Substitutions in a nanobody against a DprA winged helix domain

The starting design was a nanobody modelled against a DprA winged helix domain-containing protein from a Spirochaetales bacterium. Nothing was tested at the bench, so all structures and effects on binding are computed predictions.

Target sequence: MELSGTSFPLGSKEARQAVRLVKILKGAKLTTGALGLALECDEATLLPQLIDLELNGVVEYKKGEGWQLRQELSC

Starting nanobody: QVKLQESGGGLVQPGESLTLSCAVSVRISSLIAAGWYRQAPGKQREMVASIFSSGSARYLDSVKGRFTVSRDNTKNTVKLQMNSLKPEDTAIYYCNAREFYSGELDQYWGQGTQVTVSS

The two are predicted to dock like this:
Amino acid sequence: MELSGTSFPLGSKEARQAVRLVKILKGAKLTTGALGLALECDEATLLPQLIDLELNGVVEYKKGEGWQLRQELSC
Amino acid sequence: QVKLQESGGGLVQPGESLTLSCAVSVRISSLIAAGWYRQAPGKQREMVASIFSSGSARYLDSVKGRFTVSRDNTKNTVKLQMNSLKPEDTAIYYCNAREFYSGELDQYWGQGTQVTVSS
């Protein structure tokens, strides 16, 4: 299954953006602002999609640090 | 600091409807997301419905078609219309808001309102 861990329908604009977000966050921790720059997307558009991924257990937000994939291993 | 106050919970029979309201202490248009979560005894809290600043709404699959989330910018409230209620919908319902300020994403919760669906 090629789902990105999102609740959005396959082929939707939101589902495509979720795939891009997951790819960028592999092995990385990025602020909302940095993600916006990397995706050429304003934060207001990006935040609902990040929140959806967070709700589905795909990403997590660490206050003061930014977004990362959930269960990013440090050791 | 965002304050959230729920109202509208109660005891109803299966098939009946309830409307939950959440009063928000800031302009509701300044929130990235606002919505409703629920938690039944012994279960994890789950998202029921969220409405985003874009106007898009998201629903838990089991409530889709029965529940509708909306914003009323004039009354500064978030509402959840719950139709065709089932015993499985019994839970404490919490209002939730997400605010983006100074580069940080904050989350706020209400106190909860009990919804009980029982014959």

Residues are numbered sequentially along each chain, without an antibody numbering scheme. The nanobody sat on a helical face of the target, with I32 of CDR1 and F52 of CDR2 against target P48 and I51. CDR3 supplied most of the other contacts. Its F100 lay against target T32, E43 and L47, and its L105 nestled among target L47, I51, Y61 and W67. Binder G103, E104 and L105 hydrogen-bonded to target Y61, while binder R98 and D106 formed salt bridges with target E54 and K63, respectively.

Each mutant was made from the best design so far, the incumbent, and compared with it. All substitutions were in the nanobody.

A33I+R98A was predicted to bind worse than the starting design. Binder A33 had only grazed target I51, whereas R98 had rested against I51 and paired with target E54. Alanine cannot keep that salt bridge, and isoleucine needs more room at position 33. The mutant could not be placed reliably on the target, and either change could have been responsible.

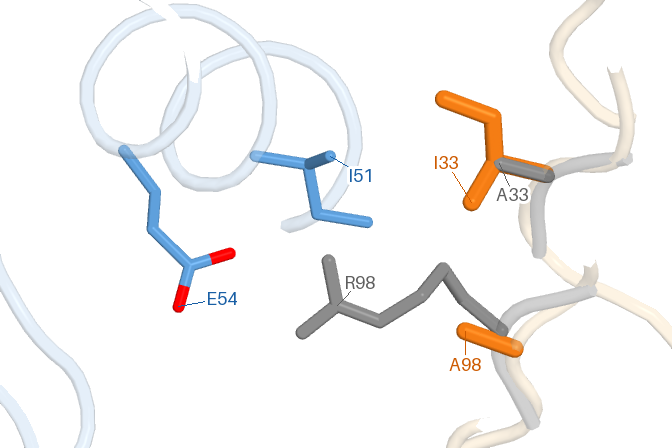
A33I+R98A laid onto the starting pose near target I51 and E54, with old side chains in gray, new ones in orange and target residues in blue. Dashes in these pictures mark polar contacts in a single prediction; some don't hold up in repeat predictions, and the text doesn't count them.

S53V+G103F was also expected to be a weaker binder. Binder S53 in CDR2 had brushed target A44, and G103 had hydrogen-bonded through its backbone to target Y61. Replacing glycine with a large aromatic residue may have restricted CDR3, but the binding mode was uncertain and the effect of the valine could not be separated.

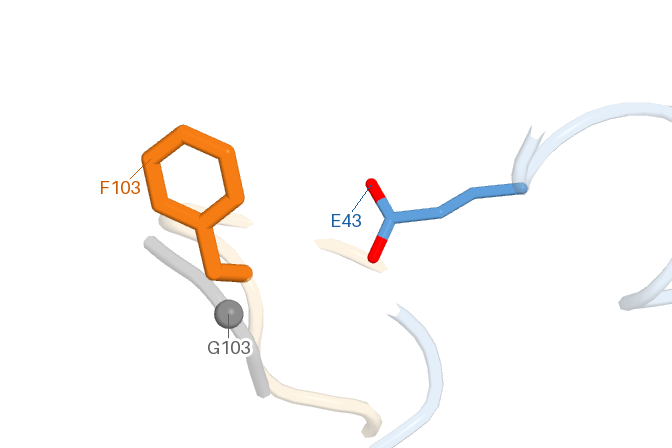
G103F beside target E43.

R58Y was predicted to be deleterious. The arginine, in CDR2, had made only marginal contact with target D52. Tyrosine removed a positive charge near that acid, but the model found no dependable pose to show whether this mattered.

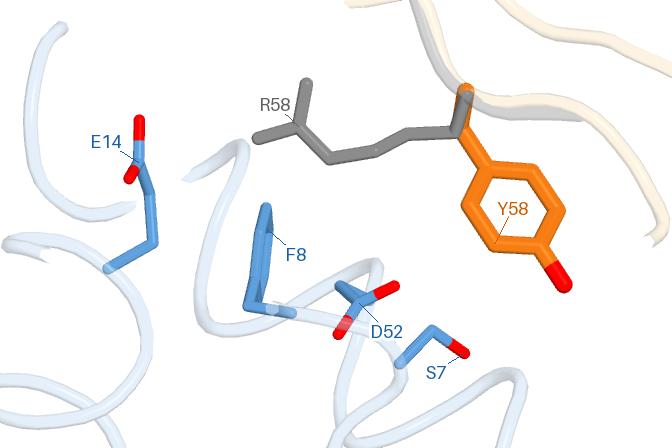
R58Y laid onto the starting pose near target S7, F8, E14 and D52.

I32Y was expected to reduce affinity. The isoleucine had fitted against target L47, P48 and I51, and the longer, flatter tyrosine may not have suited the space available. This pose was also too uncertain to interpret, and the starting design remained the incumbent.

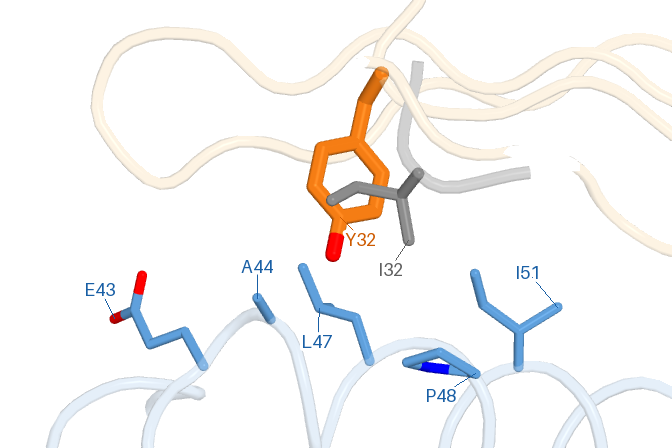
I32Y near target A44, L47, P48 and I51.

I32Y+F52I was predicted to bind far better and became the incumbent. Binder Y32 lay along target A44, L47 and P48. Where F52 had covered target P48 and I51, binder I52 met I51, D52 and L55. Nearby, binder A33 settled against target I51 and binder S50 against L55, while R98 lost its contact with I51.

Since I32Y alone had been unfavorable, F52I made the difference in the presence of the tyrosine. A plausible reading is that shrinking one side chain made room for enlarging the other. F52I was never tried alone, so its independent value was unknown.

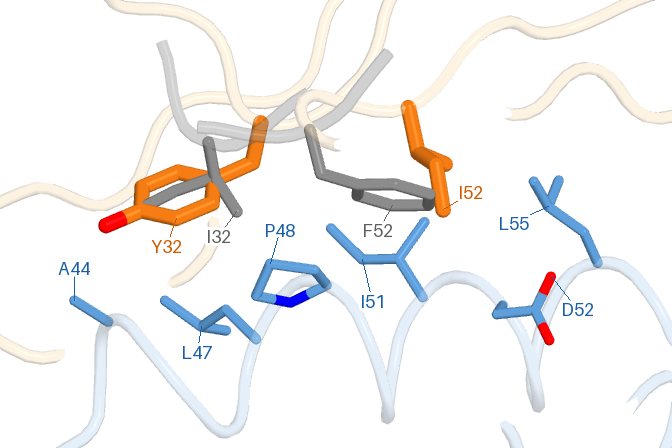
I32Y+F52I against target A44, L47, P48, I51, D52 and L55.

R58Y, tried on this new background, was expected to enhance affinity and was carried forward. The arginine had by then been resting on target L55. Tyrosine kept that contact, extended to target S7 and D52, and hydrogen-bonded to D52, a good use of a ring tipped with a hydroxyl. The same substitution had been unfavorable earlier, which suggests that it depended on the fit established at positions 32 and 52.

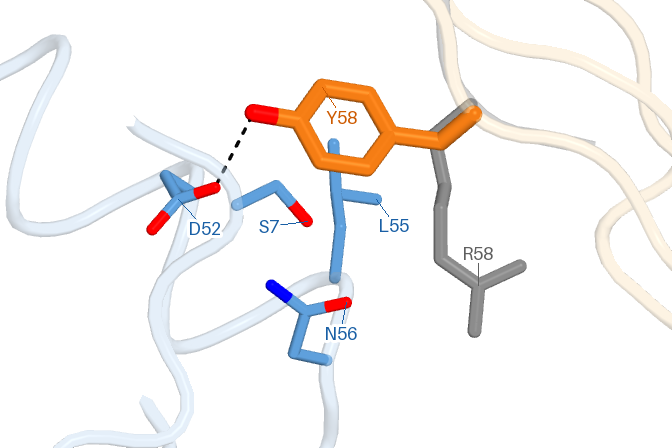
R58Y among target S7, D52, L55 and N56.

G103D was predicted to be neutral and was not kept. In the incumbent, the glycine only skimmed target Y61. Aspartate formed hydrogen bonds to target T31 and the backbone of G33, but these may merely have repaid the cost of drawing a charged group out of water.

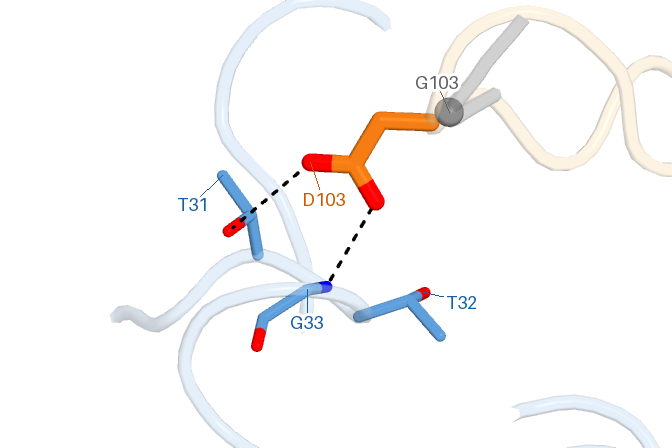
G103D near target T31, T32 and G33.

Y58F+L105W was predicted to destabilize the complex severely, and no trustworthy pose emerged. Phenylalanine lacks the hydroxyl that had bonded to target D52. Tryptophan is much larger than the leucine that had sat among target L47, I51, Y61 and W67. A lost hydrogen bond and an overfilled hydrophobic site were both possible causes.

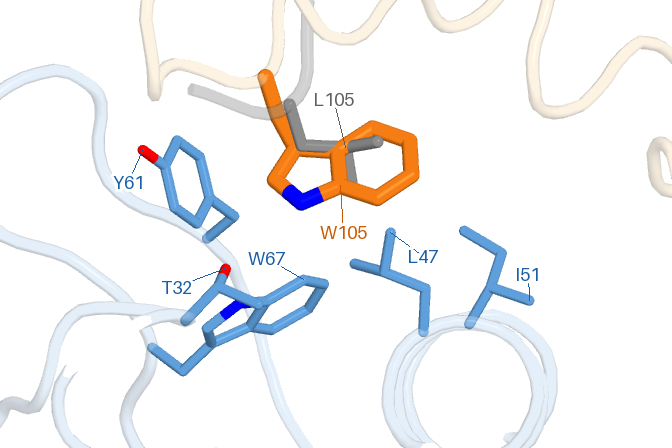
L105W among target T32, L47, I51, Y61 and W67.

S50F was expected to be a much weaker binder. Serine and phenylalanine both touched target L55 at this CDR2 position, so the contacts did not explain the loss. The ring may have been too bulky for a spot that suited serine.

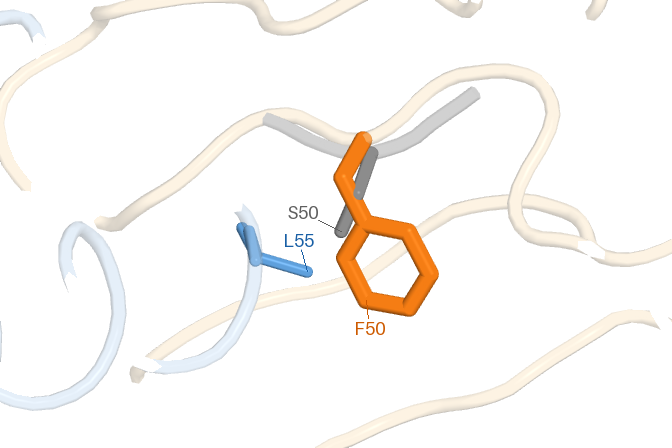
S50F beside target L55.

R98N+L105F was predicted to bind far worse. Asparagine, short and uncharged, could not reproduce the salt bridge from R98 to target E54, and phenylalanine put a rigid ring where leucine had met target L47, I51, Y61 and W67. The pose was unreliable. Both aromatic replacements of L105 had fared badly, but each came with a second substitution that could have contributed.

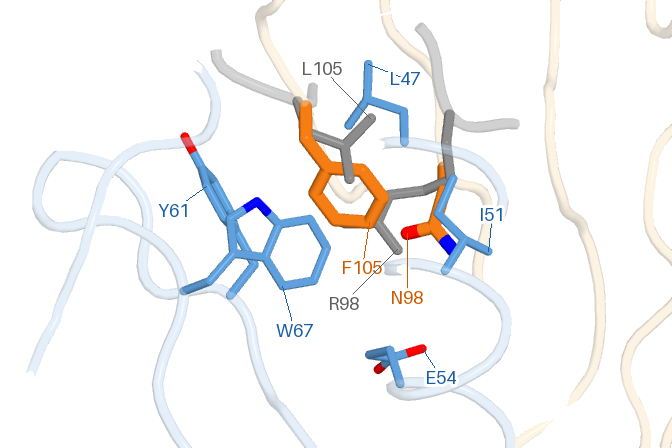
R98N+L105F near target L47, I51, E54, Y61 and W67.

S56L was predicted to be beneficial and joined the incumbent. The serine, in CDR2, had scarcely reached F8 in a loop near the target's N terminus. Leucine lay against both S7 and F8, and binder I52 also gained contact with F8. The improvement probably came from enclosing that aromatic ring with nonpolar side chains.

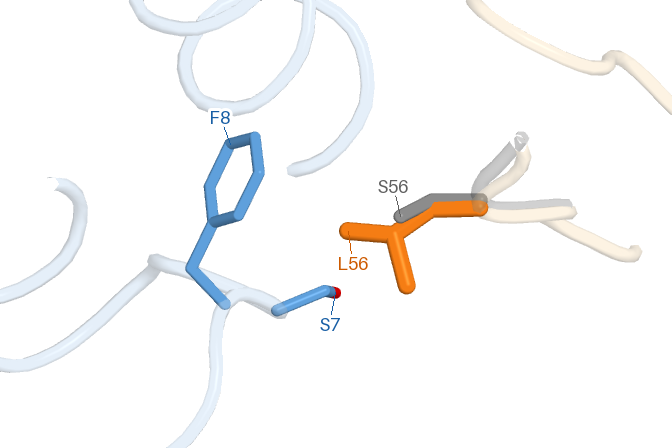
S56L against target S7 and F8.

D106M was expected to leave affinity about the same and was not adopted. The aspartate's salt bridge with target K63 gave way to a glancing contact from methionine. That ion pair apparently contributed little, as is common when water competes for both charges.

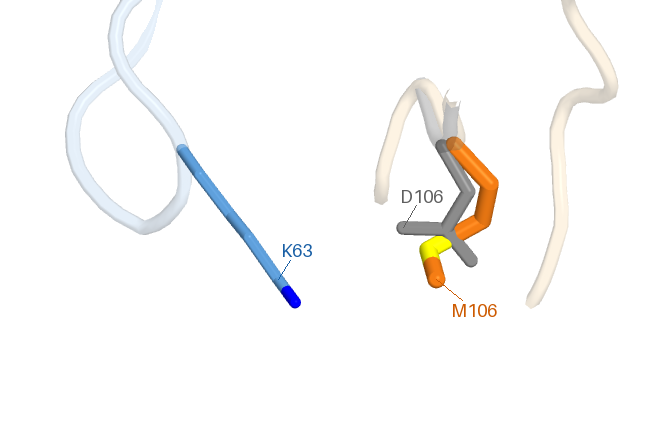
D106M beside target K63.

For Y32W+E104F, the prediction was weaker binding. Tryptophan touched the same target residues as tyrosine, A44, L47 and P48. Phenylalanine at 104 leaned on target K63 but gave up the glutamate's hydrogen bonds to target Y61 and the G64 backbone. Binder Y58 picked up a contact with target N56. The lost hydrogen bonds were a plausible cause, although a poorer fit of tryptophan could not be excluded.

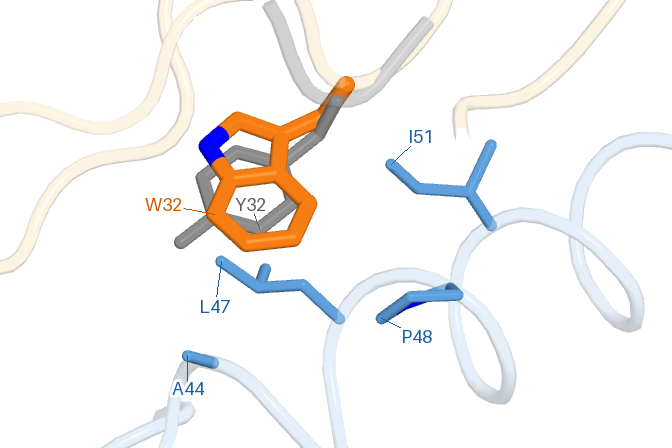
Y32W against target A44, L47, P48 and I51.

S54L+D106Q was predicted to be neutral, leaving the incumbent in place. Binder S54 in CDR2 already touched target F8, and leucine added contact with P48. Glutamine replaced the salt bridge to target K63 with a hydrogen bond. Small opposing effects could have cancelled, but the result agreed with D106M in suggesting that position 106 did not need a charge.

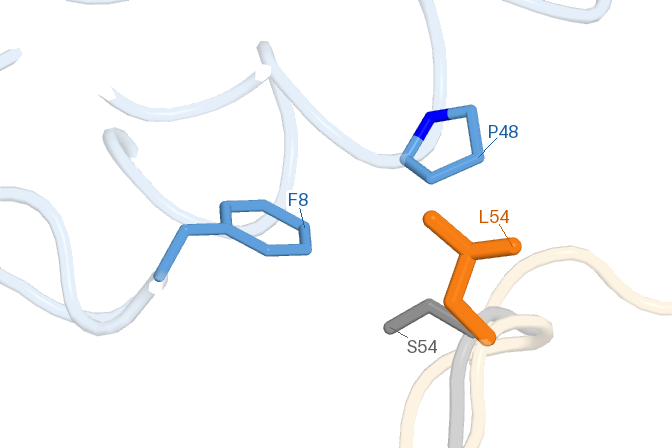
S54L near target F8 and P48.

Y32N+F100K was predicted to destabilize the complex. Asparagine gave up the tyrosine's broad contact with target A44, L47 and P48, only brushing L47 and I51. Lysine formed a salt bridge with target E43 and still touched L47, but lost the phenylalanine's contact with target T32. Binder I52 also lost contact with target F8. The new ion pair apparently could not make up for the combined loss of packing.

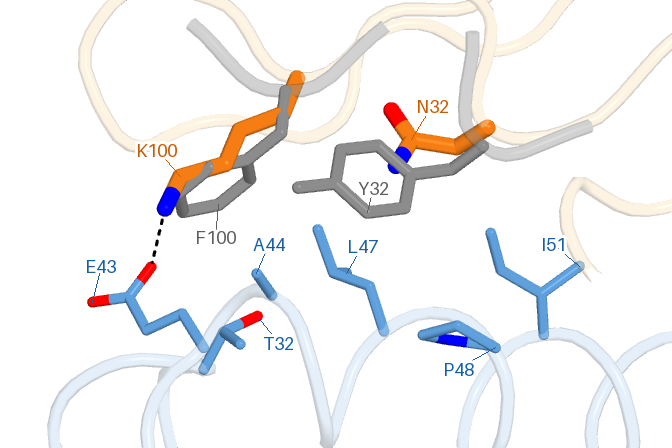
Y32N+F100K near target T32, E43, A44, L47, P48 and I51.

L56V was expected to reduce affinity. The shorter valine lost target S7 and hardly reached F8, and the contact between binder I52 and F8 disappeared too. This largely undid what S56L had added, suggesting that the position needed leucine's reach as well as its hydrophobicity.

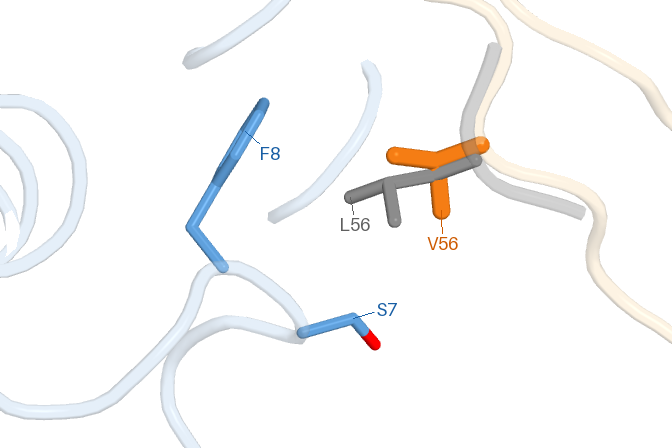
L56V near target S7 and F8.

Y58E was predicted to be strongly deleterious. Glutamate still touched target S7, D52 and L55 and made a hydrogen bond to target N56. However, it placed a negative charge close to D52, where tyrosine had offered a hydrogen bond. Repulsion between the two acids was the likely explanation.

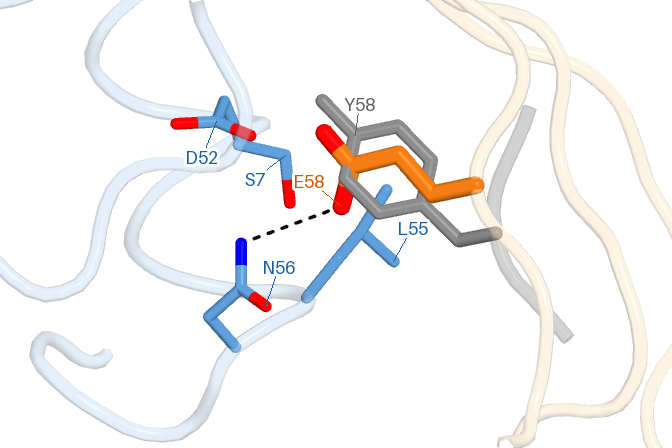
Y58E among target S7, D52, L55 and N56.

I52G was expected to be a far weaker binder. In the incumbent, the isoleucine bridged target F8, P48 and I51, whereas glycine made only faint contact with I51, D52 and L55. Its neighbors rearranged as well. Binder Y32 traded target A44 for I51, A33 lost I51, S54 exchanged F8 for a hydrogen bond to D52, and Y58 gained N56. The isoleucine seemed to support the surrounding interface as well as making its own contacts.

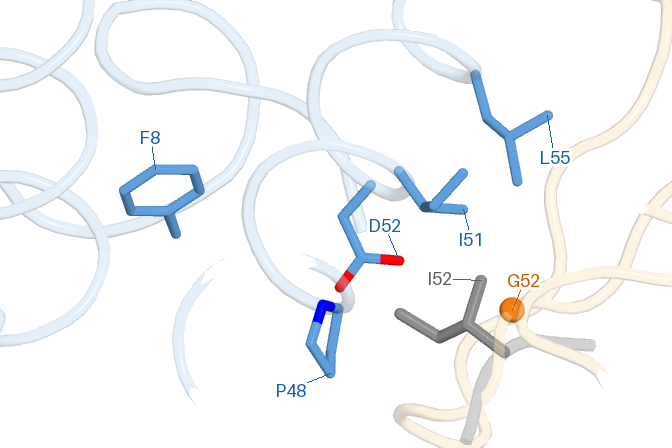
I52G near target F8, P48, I51, D52 and L55.

S50L was predicted to bind worse. Leucine touched target L55 just as serine had, so again the contacts offered no explanation. With phenylalanine more damaging than leucine, the pattern was consistent with limited room at position 50.

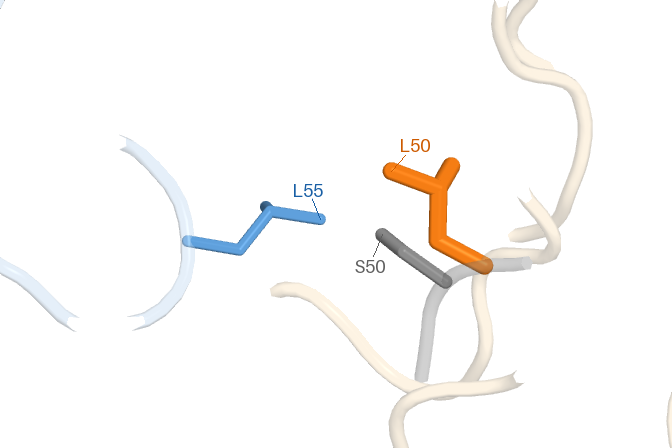
S50L beside target L55.

The best design overall carried I32Y+F52I+S56L+R58Y. It was predicted to bind far better than the starting design, and its interface was modelled with confidence.

Final nanobody: QVKLQESGGGLVQPGESLTLSCAVSVRISSLYAAGWYRQAPGKQREMVASIISSGLAYYLDSVKGRFTVSRDNTKNTVKLQMNSLKPEDTAIYYCNAREFYSGELDQYWGQGTQVTVSS

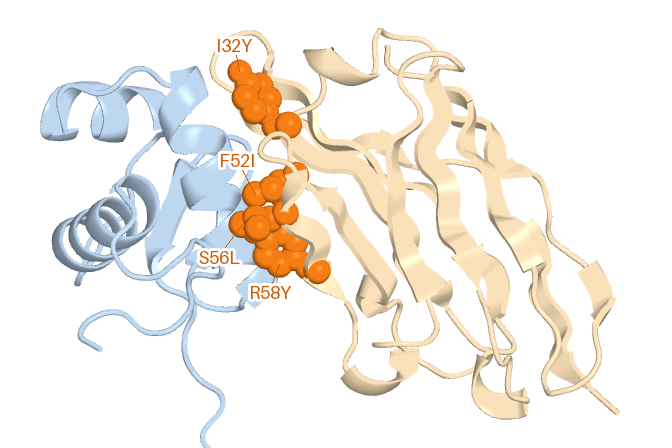
The final complex, with the target in pale blue, the nanobody in pale orange and side chains that differ from the start as orange spheres.

The predictions favored a binder that covered the target's helical face from A44 to L55 and reached the loop at S7 and F8. That meant tyrosine at binder position 32 paired with isoleucine at 52, a nonpolar side chain as long as leucine at 56 against target F8, and, once the first pair was in place, tyrosine at 58 to bond with target D52. Position 50 did best with its small serine.

In CDR3, the predictions favored keeping R98 opposite target E54, F100 against L47, E104 bonded to Y61 and G64, and L105 in the hydrophobic site by W67, although these were only ever changed alongside another residue. Positions 103 and 106, and probably 54, tolerated some change without a predicted gain. The clearest things to avoid were bulk at 50, removal of the side chain at 52, a short side chain at 56 and a negative charge at 58.